Designing a small binder for a surface layer protein

A methionine sits on a loop of our target, a surface layer protein A domain-containing protein from Lactobacillales, offering a flexible, oily side chain. The starting design, an 83-residue minibinder, meets this loop and its neighbors mainly with its second and third helices and its tail. Nothing here was measured: the structures and the outcomes are all computed predictions.

The target sequence: MLLALISLTFASFSVSTAQNIQAVSKYSEKWHTVKTTEKVYRYKPYVPRGAAMYQMKFIHKTPIKKGTYLKLRSPGTHYAWQIKRGGHYWAILRNDARWFKNVR

The starting binder: VSEPTDAERAEAQRLFDQFKREFEEIKANNVGLARAAKVHELSKRLSALAAAASPQVALLFFEQEREFMRKILGYGFDPDDDQ

The predicted pose of the binder on its target:
């Protein structure tokens, strides 16, 4: 299904390796506290009225500095990483687990 | 513009019930990225079936799926939360 990459929020899944799939699965559903080891970007997921959920867009790209503490999980739908920050939920459009380390 | 018929309401409900059943099967058998990929494909397939039925069926299905996913993903993608 790579043929529709431009319009899909899951385009980033097309580059995932078996190692990435396994690493991300360790964070399935439950929240974990981590510290970023590189700069990454958070996005607001957005589905306009009248649109289907699979047509989710990612807007308001915002940098997160290296060394930032975050609560994250893999929600198992629509994007690989969800974080809690500032009373809101955001998406991280990475398909690997190499951009952070566990705290403890 | 036109209100959904009773048949369109029933069809949208049938498709959404199918979505929930298949979602639970995916959730039970998959985690992480694999689950996300399968849910994406499920959403796409059933959305296409709803749209093929009628615009009214599609809109009813989209709203039910949106409400279901709000419980999973939380707020923040809903237009009502982003004025």
């Amino acid at each position: 299904m790579l043929l529709a990459l431009i319009s899909l929020t899951f385009a980033s899944f097309s580059v995932s390796t078996a190692q990435n799939i396994q690493a991300v699965s360790k964070y399935s559903e439950k929240w974990h506290t981590v510290k970023t080891t590189e700069k990454v970007y958070r996005y607001k997921p957005y589905v306009p009225r009248g649109a289907a959920m699979y047509q989710m867009k990612f807007i308001h790209k915002t940098p997160i500095k290296k060394g930032t503490y975050l609560k994250l999980r893999s929600p198992g739908t629509h994007y690989a990483w969800q974080i809690k920050r500032g009373g809101h939920y955001w998406a991280i459009l990475r398909n690997d687990a190499r951009w952070f380390k566990n705290v403890r | 513009v036109s209100e959904p018929t009773d048949a369109e309401r029933a069809e949208a409900q049938r498709l959404f019930d199918q979505f929930k059943r298949e979602f639970e099967e995916i959730k039970a058998n998959n985690v992480g990225l694999a689950r996300a990929a399968k849910v994406h494909e499920l959403s796409k397939r059933l959305s296409a079936l709803a749209a093929a039925a009628s615009p009214q069926v599609a809109l009813l299905f989209f709203e039910q799926e949106r409400e279901f996913m709000r419980k999973i993903l939380g707020y923040g993608f809903d237009p009502d939360d982003d004025q």

The starting design is our initial running best. Mutations are always in the binder, and each candidate is made from the running best and compared with it.

The first candidate has tryptophan in place of Lys44 and leucine in place of Glu63. Predicted binding deteriorates sharply. Lys44, on helix 2, lay against the target's Tyr54, and Glu63, on helix 3, formed a salt bridge with the target's Arg49. The candidate cannot be placed reliably, so there are no new contacts to explain the loss.

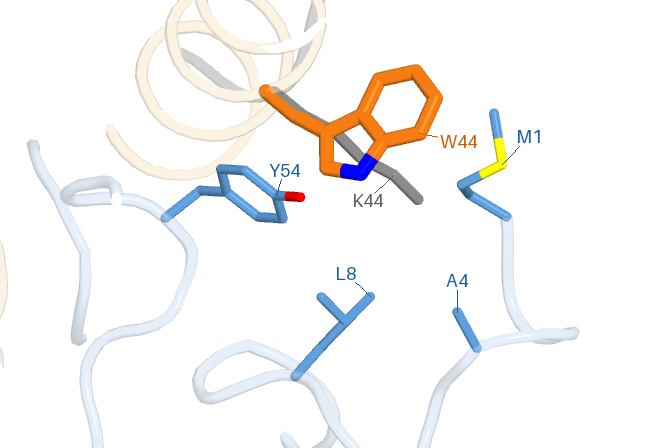
Tryptophan in place of Lys44, overlaid on the earlier pose near the target's Tyr54, with the old side chain gray, the new one orange and target residues blue. The close-ups each come from a single predicted structure, whose polar contacts are dashed; a bond that most other predictions lack is treated as absent in the text.

With valine in place of Glu41 and histidine in place of Arg66, the binder is expected to hold on more loosely than the running best does. Position 41 stays clear of the target. His66 still touches the target's Val47 and Met53, but hydrogen bonds to the backbone of Ala51 instead of Val47 and Pro48. Arginine's longer reach may suit this loop better.

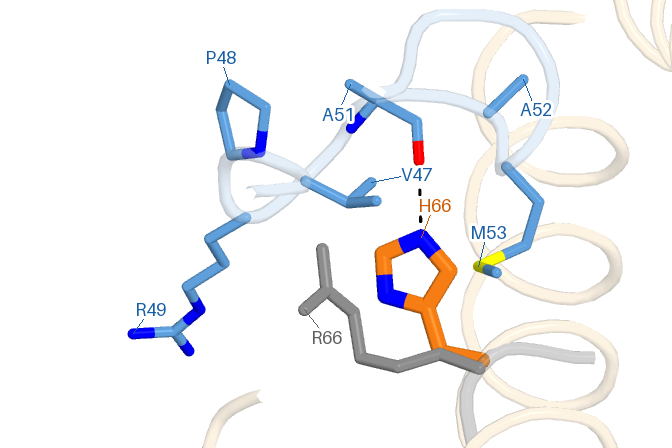
Histidine in place of Arg66, with the target's Val47, Pro48, Ala51 and Met53.

With leucine in place of Glu41 and phenylalanine in place of Leu73, the modelled binder appears to bind less tightly. At the end of helix 3, Phe73 keeps leucine's contacts with the target's Pro75, Thr77 and Gln82 but loses Tyr79, perhaps because a rigid ring fits less well. The binder's Ile72 and Asp78 also lose their polar links, while position 41 again makes no lasting contact.

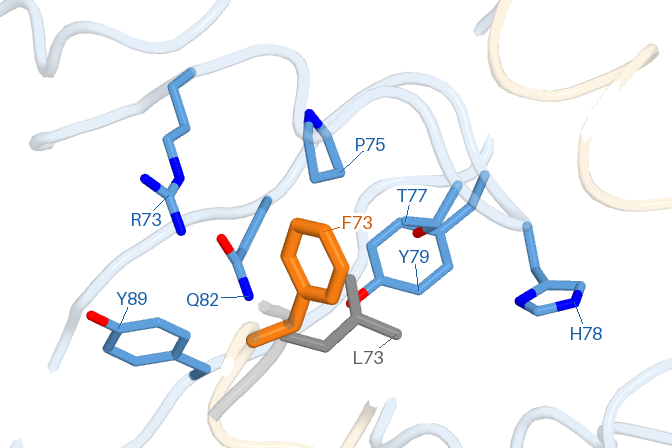
Phenylalanine in place of Leu73, among the target's Pro75, Thr77, Tyr79 and Gln82.

Next come valine in place of Leu59 and arginine in place of Phe77. Predicted binding deteriorates. Leu59 touched the target's Gly50, while Phe77, in the tail, rested on the target's Val47 and Met53 and paired backbones with Val47. Neither replacement engages the target, and the binder shifts. A charged side chain is probably a poor partner for that oily patch.

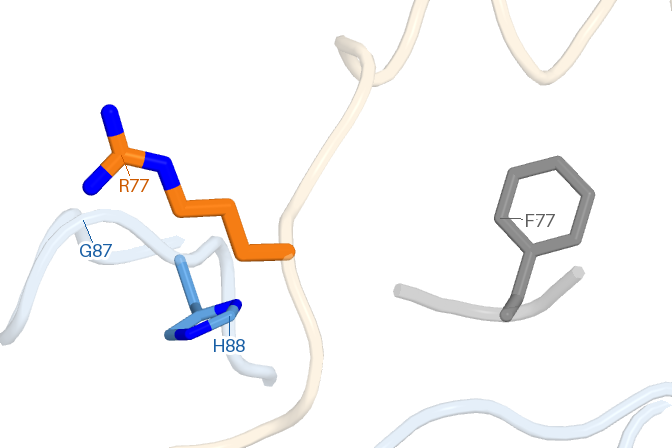
Arginine in place of Phe77, with the old binder overlaid on the new pose near the target's Gly87 and His88.

After tryptophan goes in place of Arg35 and aspartate in place of Glu63, the computed hold is much looser than that of the running best. Arg35, on helix 2, paired with the target's Glu29, and Glu63 with its Arg49. No dependable binding arrangement emerges, leaving each mutation's share of the loss unknown.

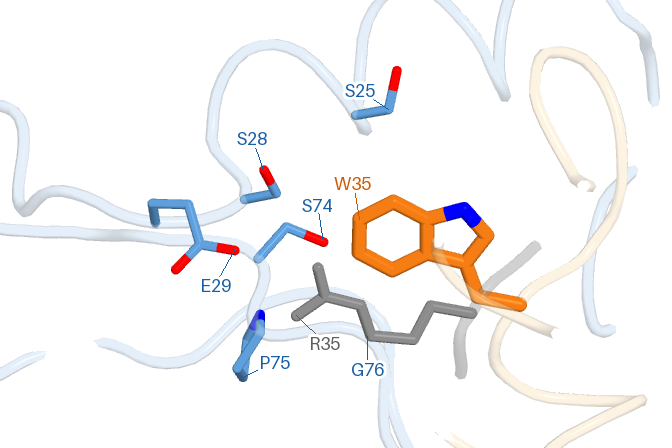
Tryptophan in place of Arg35, near the target's Glu29, Pro75 and Gly76.

With threonine in place of Ala36 and methionine in place of Ser43, both on helix 2, the binder is predicted to bind about as tightly. Thr36 loses alanine's contact with the target's Phe13 but adds a hydrogen bond to the backbone of Thr77. Met43 trades serine's hydrogen bond to the target's Tyr54 backbone for packing against Met53, Tyr54 and His78. Gains and losses may cancel. The starting design remains the running best.

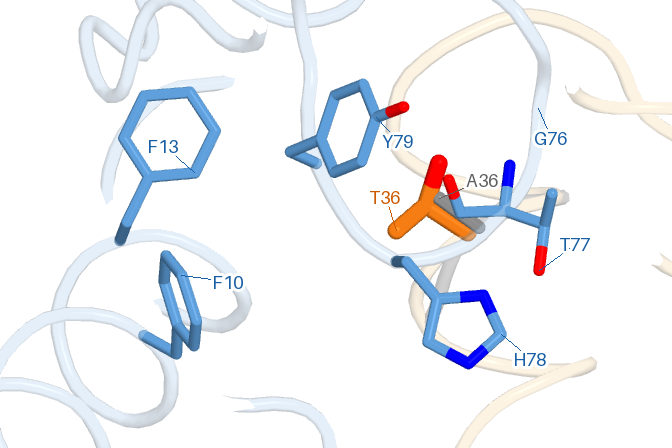
Threonine in place of Ala36, with the target's Phe13, Gly76, Thr77 and His78.

Another candidate has methionine in place of Arg66 and tryptophan in place of Ile72. Modelled binding deteriorates greatly. Met66 still touches the target's Val47 and Met53, but its side chain cannot donate arginine's hydrogen bonds. Trp72 loses the backbone hydrogen bond that isoleucine made to the target's Arg73, and the binder's Asp78 parts from Arg49. Losing these polar anchors together may explain the drop.

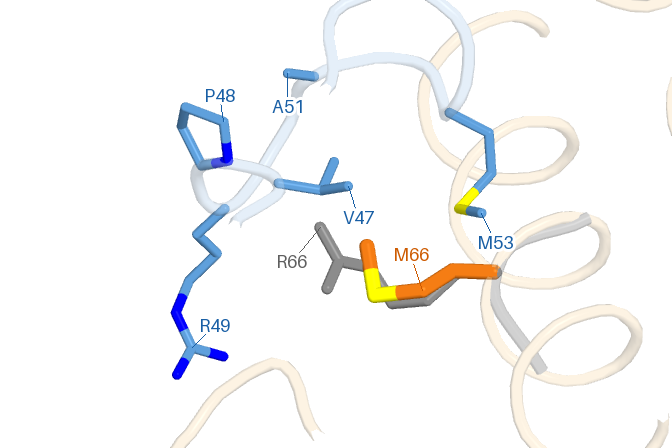
Methionine in place of Arg66, beside the target's Val47, Pro48 and Met53.

With asparagine in place of Ala36 and tyrosine in place of Phe62, the binder is expected to hold on more tightly than the running best does. Asn36 gives up alanine's backbone pairing with the target's Gly76 but hydrogen bonds to the backbone of Thr77 and Tyr79. The binder's Arg35 gains bonds to the same loop. Tyr62 covers the target's Gly50, Ala51 and Ala52 as phenylalanine did. The amide's fit to exposed backbone is a plausible cause, though it is not tested alone. Both mutations carry forward into a new running best.

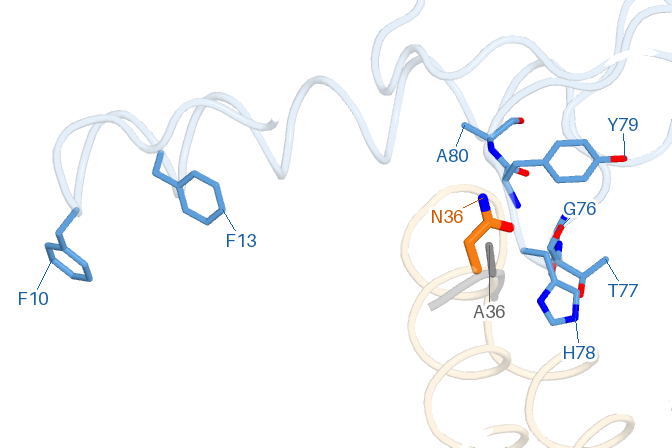
Asparagine in place of Ala36, along the target's Gly76, Thr77, His78 and Tyr79.

With isoleucine in place of Asn29 and valine in place of Ala34, the binder appears, in the prediction, to bind less tightly. Neither position steadily touches the target before or after. Nearby, the binder's Val31 changes partners and its Arg35 loses a hydrogen bond to the target's Pro75, so the effect may be indirect.

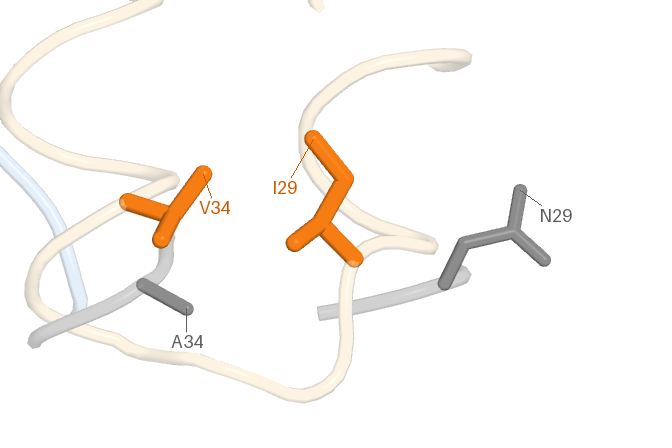
Valine in place of Ala34 and isoleucine in place of Asn29, with no target residue close enough to draw.

Now valine goes in place of Arg35 and tyrosine in place of Met69. Computed binding deteriorates. Val35 still touches the target's Gly76 but cannot form the salt bridge with Glu29 or arginine's hydrogen bonds to the loop. On helix 3, Tyr69 keeps methionine's contacts with the target's Met53, Thr77 and His78 and adds a hydrogen bond to His78. That addition apparently does not cover the losses.

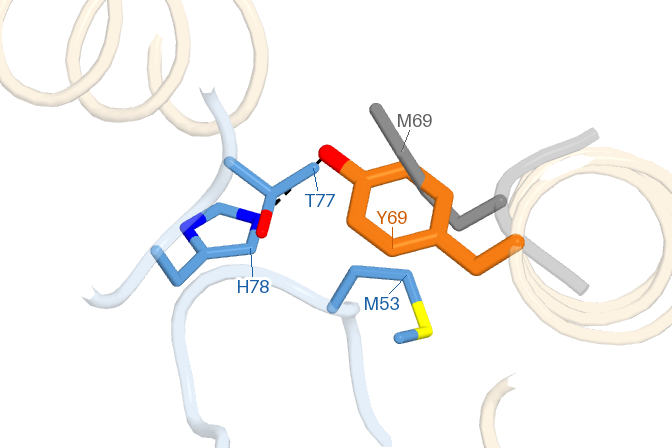
Tyrosine in place of Met69, among the target's Met53, Thr77 and His78.

After proline goes in place of Leu33 and tyrosine in place of Ser43, the predicted hold is far looser than that of the running best. Leu33, early in helix 2, nestled among the target's Asn20, Ile21, Val24, Ala80 and Asn95, whereas proline reaches only Ile21 and Val24. Tyr43 swaps a hydrogen bond for packing much as Met43 did, which casts more suspicion on the proline.

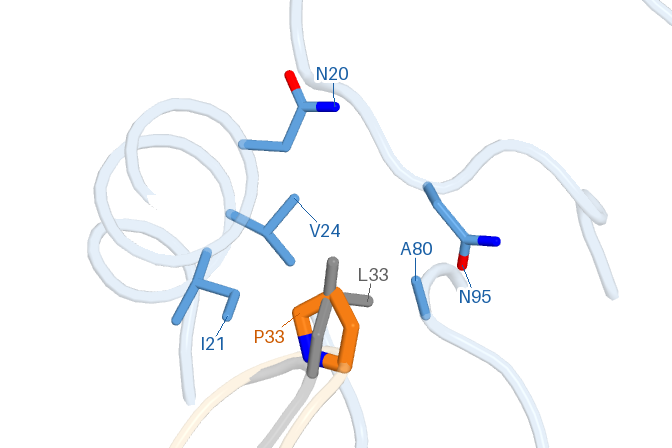
Proline in place of Leu33, with the target's Asn20, Ile21, Val24, Ala80 and Asn95.

With glutamate in place of both Leu33 and Pro79, the modelled binder appears to bind less tightly. Glu33 only grazes the target's Asn95, and Glu79, in the tail, loses proline's contact with the target's Tyr46. The binder's Arg35 also parts from Glu29. Burying a charge is costly, which may be why glutamate leaves leucine's largely nonpolar niche.

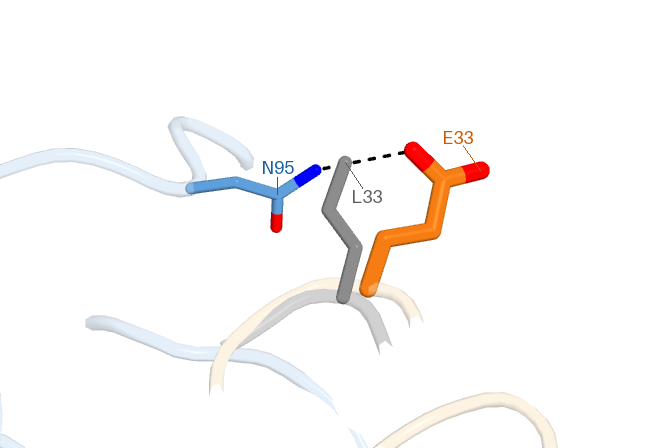
Glutamate in place of Leu33, with the old binder overlaid on the new pose near the target's Asn95.

The next candidate has lysine in place of Glu63 and arginine in place of Tyr75. Predicted binding improves. Lys63 loses the salt bridge to the target's Arg49. Tyr75 touched the target's Pro45 and Tyr89 and hydrogen bonded to Tyr79, while Arg75 merely brushes Tyr89. These contacts do not explain the gain, but a rearrangement might: the binder's Pro79 and Asp80 now engage Arg49, and its Arg66 switches a hydrogen bond from Val47 to Ala51. Both mutations join the running best.

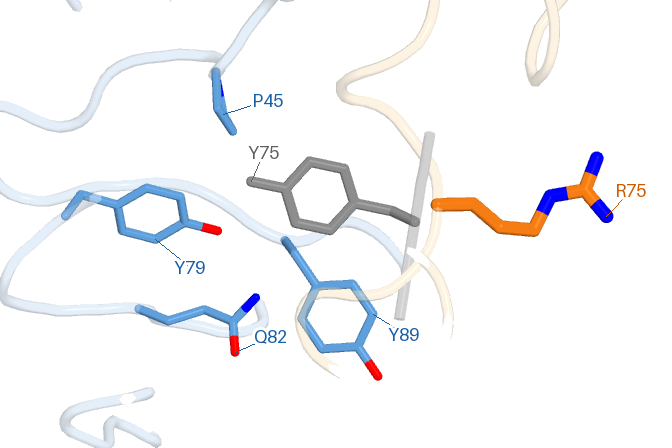
Arginine in place of Tyr75, near the target's Pro45, Tyr79 and Tyr89.

With lysine in place of both Leu33 and Tyr62, the binder is expected to hold on more loosely than the running best does. Lys33 keeps the target's Asn95 but loses Val24 and Ala80. Lys62 hydrogen bonds to the target's Gly50 backbone and touches Ala52, but no longer covers Ala51. Both sites seem to prefer a broader nonpolar surface.

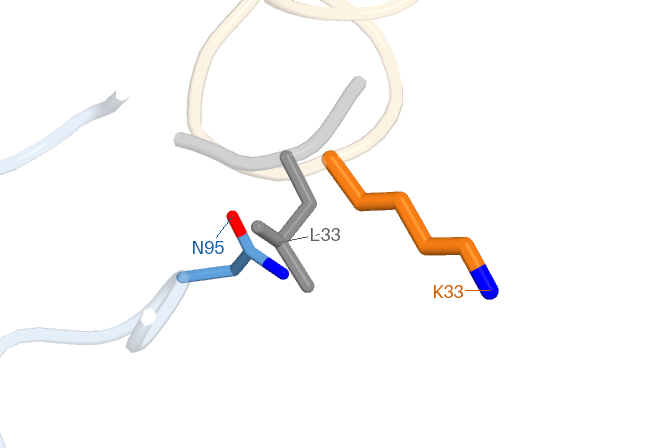
Lysine in place of Leu33, with the old binder overlaid on the new pose beside the target's Asn95.

With histidine in place of Ala34 and phenylalanine in place of Arg35, the binder is predicted to bind much less tightly. His34 picks up the target's Ile21, and Phe35 keeps Gly76, but the salt bridge to Glu29 is gone. Every candidate that replaces Arg35 fares worse, suggesting that its charge matters, although each carries a second mutation.

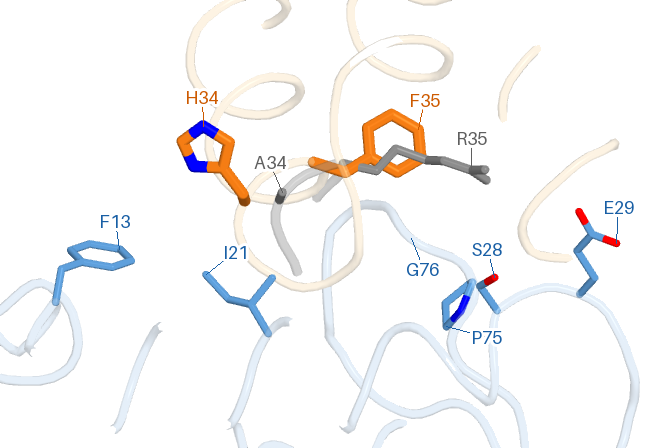
Phenylalanine in place of Arg35 and histidine in place of Ala34, near the target's Ile21, Glu29 and Gly76.

Then glutamine goes in place of Asn36 and threonine in place of Phe77. Modelled binding deteriorates. The longer Gln36 hydrogen bonds to the backbone of the target's Ala80 instead of Thr77 and Tyr79. The binder's Thr77 makes only faint contacts, losing the ring's seat on the target's Pro45, Val47, Met53 and Met56 and its backbone pairing with Val47. As with arginine here, the missing ring is a likely cause.

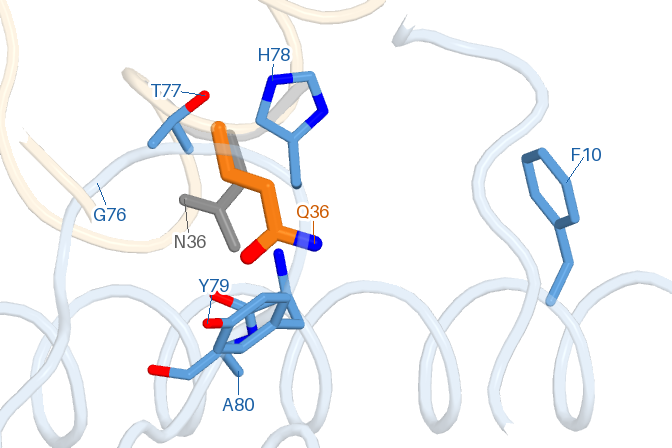
Glutamine in place of Asn36, along the target's loop from Gly76 to Ala80.

The best design overall carries Asn36, Tyr62, Lys63 and Arg75. It is predicted to bind better than the start, with a confidently modelled interface.

Its sequence: VSEPTDAERAEAQRLFDQFKREFEEIKANNVGLARNAKVHELSKRLSALAAAASPQVALLFYKQEREFMRKILGRGFDPDDDQ

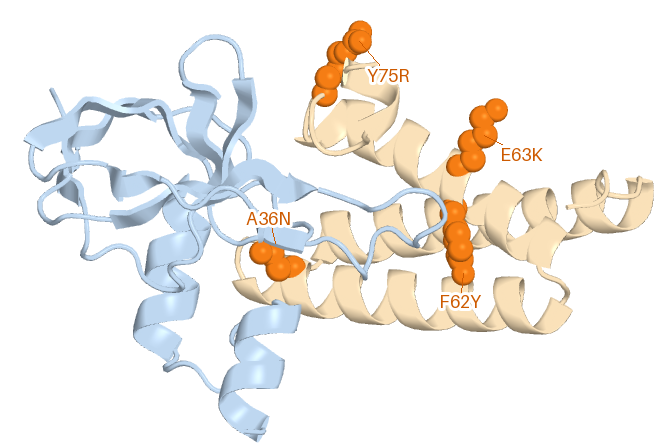
The final complex, with the target pale blue, the binder pale orange and the side chains that differ from the start as orange spheres.

What does this target want? Mutations always came in pairs, so single positions are inferences. On helix 2, the predictions favor leucine at 33 against the target's Val24 and Ala80, arginine at 35 for its Glu29, and asparagine at 36 for the backbone of its Thr77 and Tyr79. On helix 3, they favor an aromatic ring at 62 over the target's Gly50 to Ala52, a long hydrogen bond donor at 66, and flexible nonpolar side chains at 69 and 73 around the target's Thr77. In the tail, they favor phenylalanine at 77 on the target's Val47 and Met53, with an aspartate nearby for its Arg49, which need not pair with position 63. They disfavor charge or proline at 33, polar replacements for the rings at 62 and 77, and giving up Arg35 or Arg66.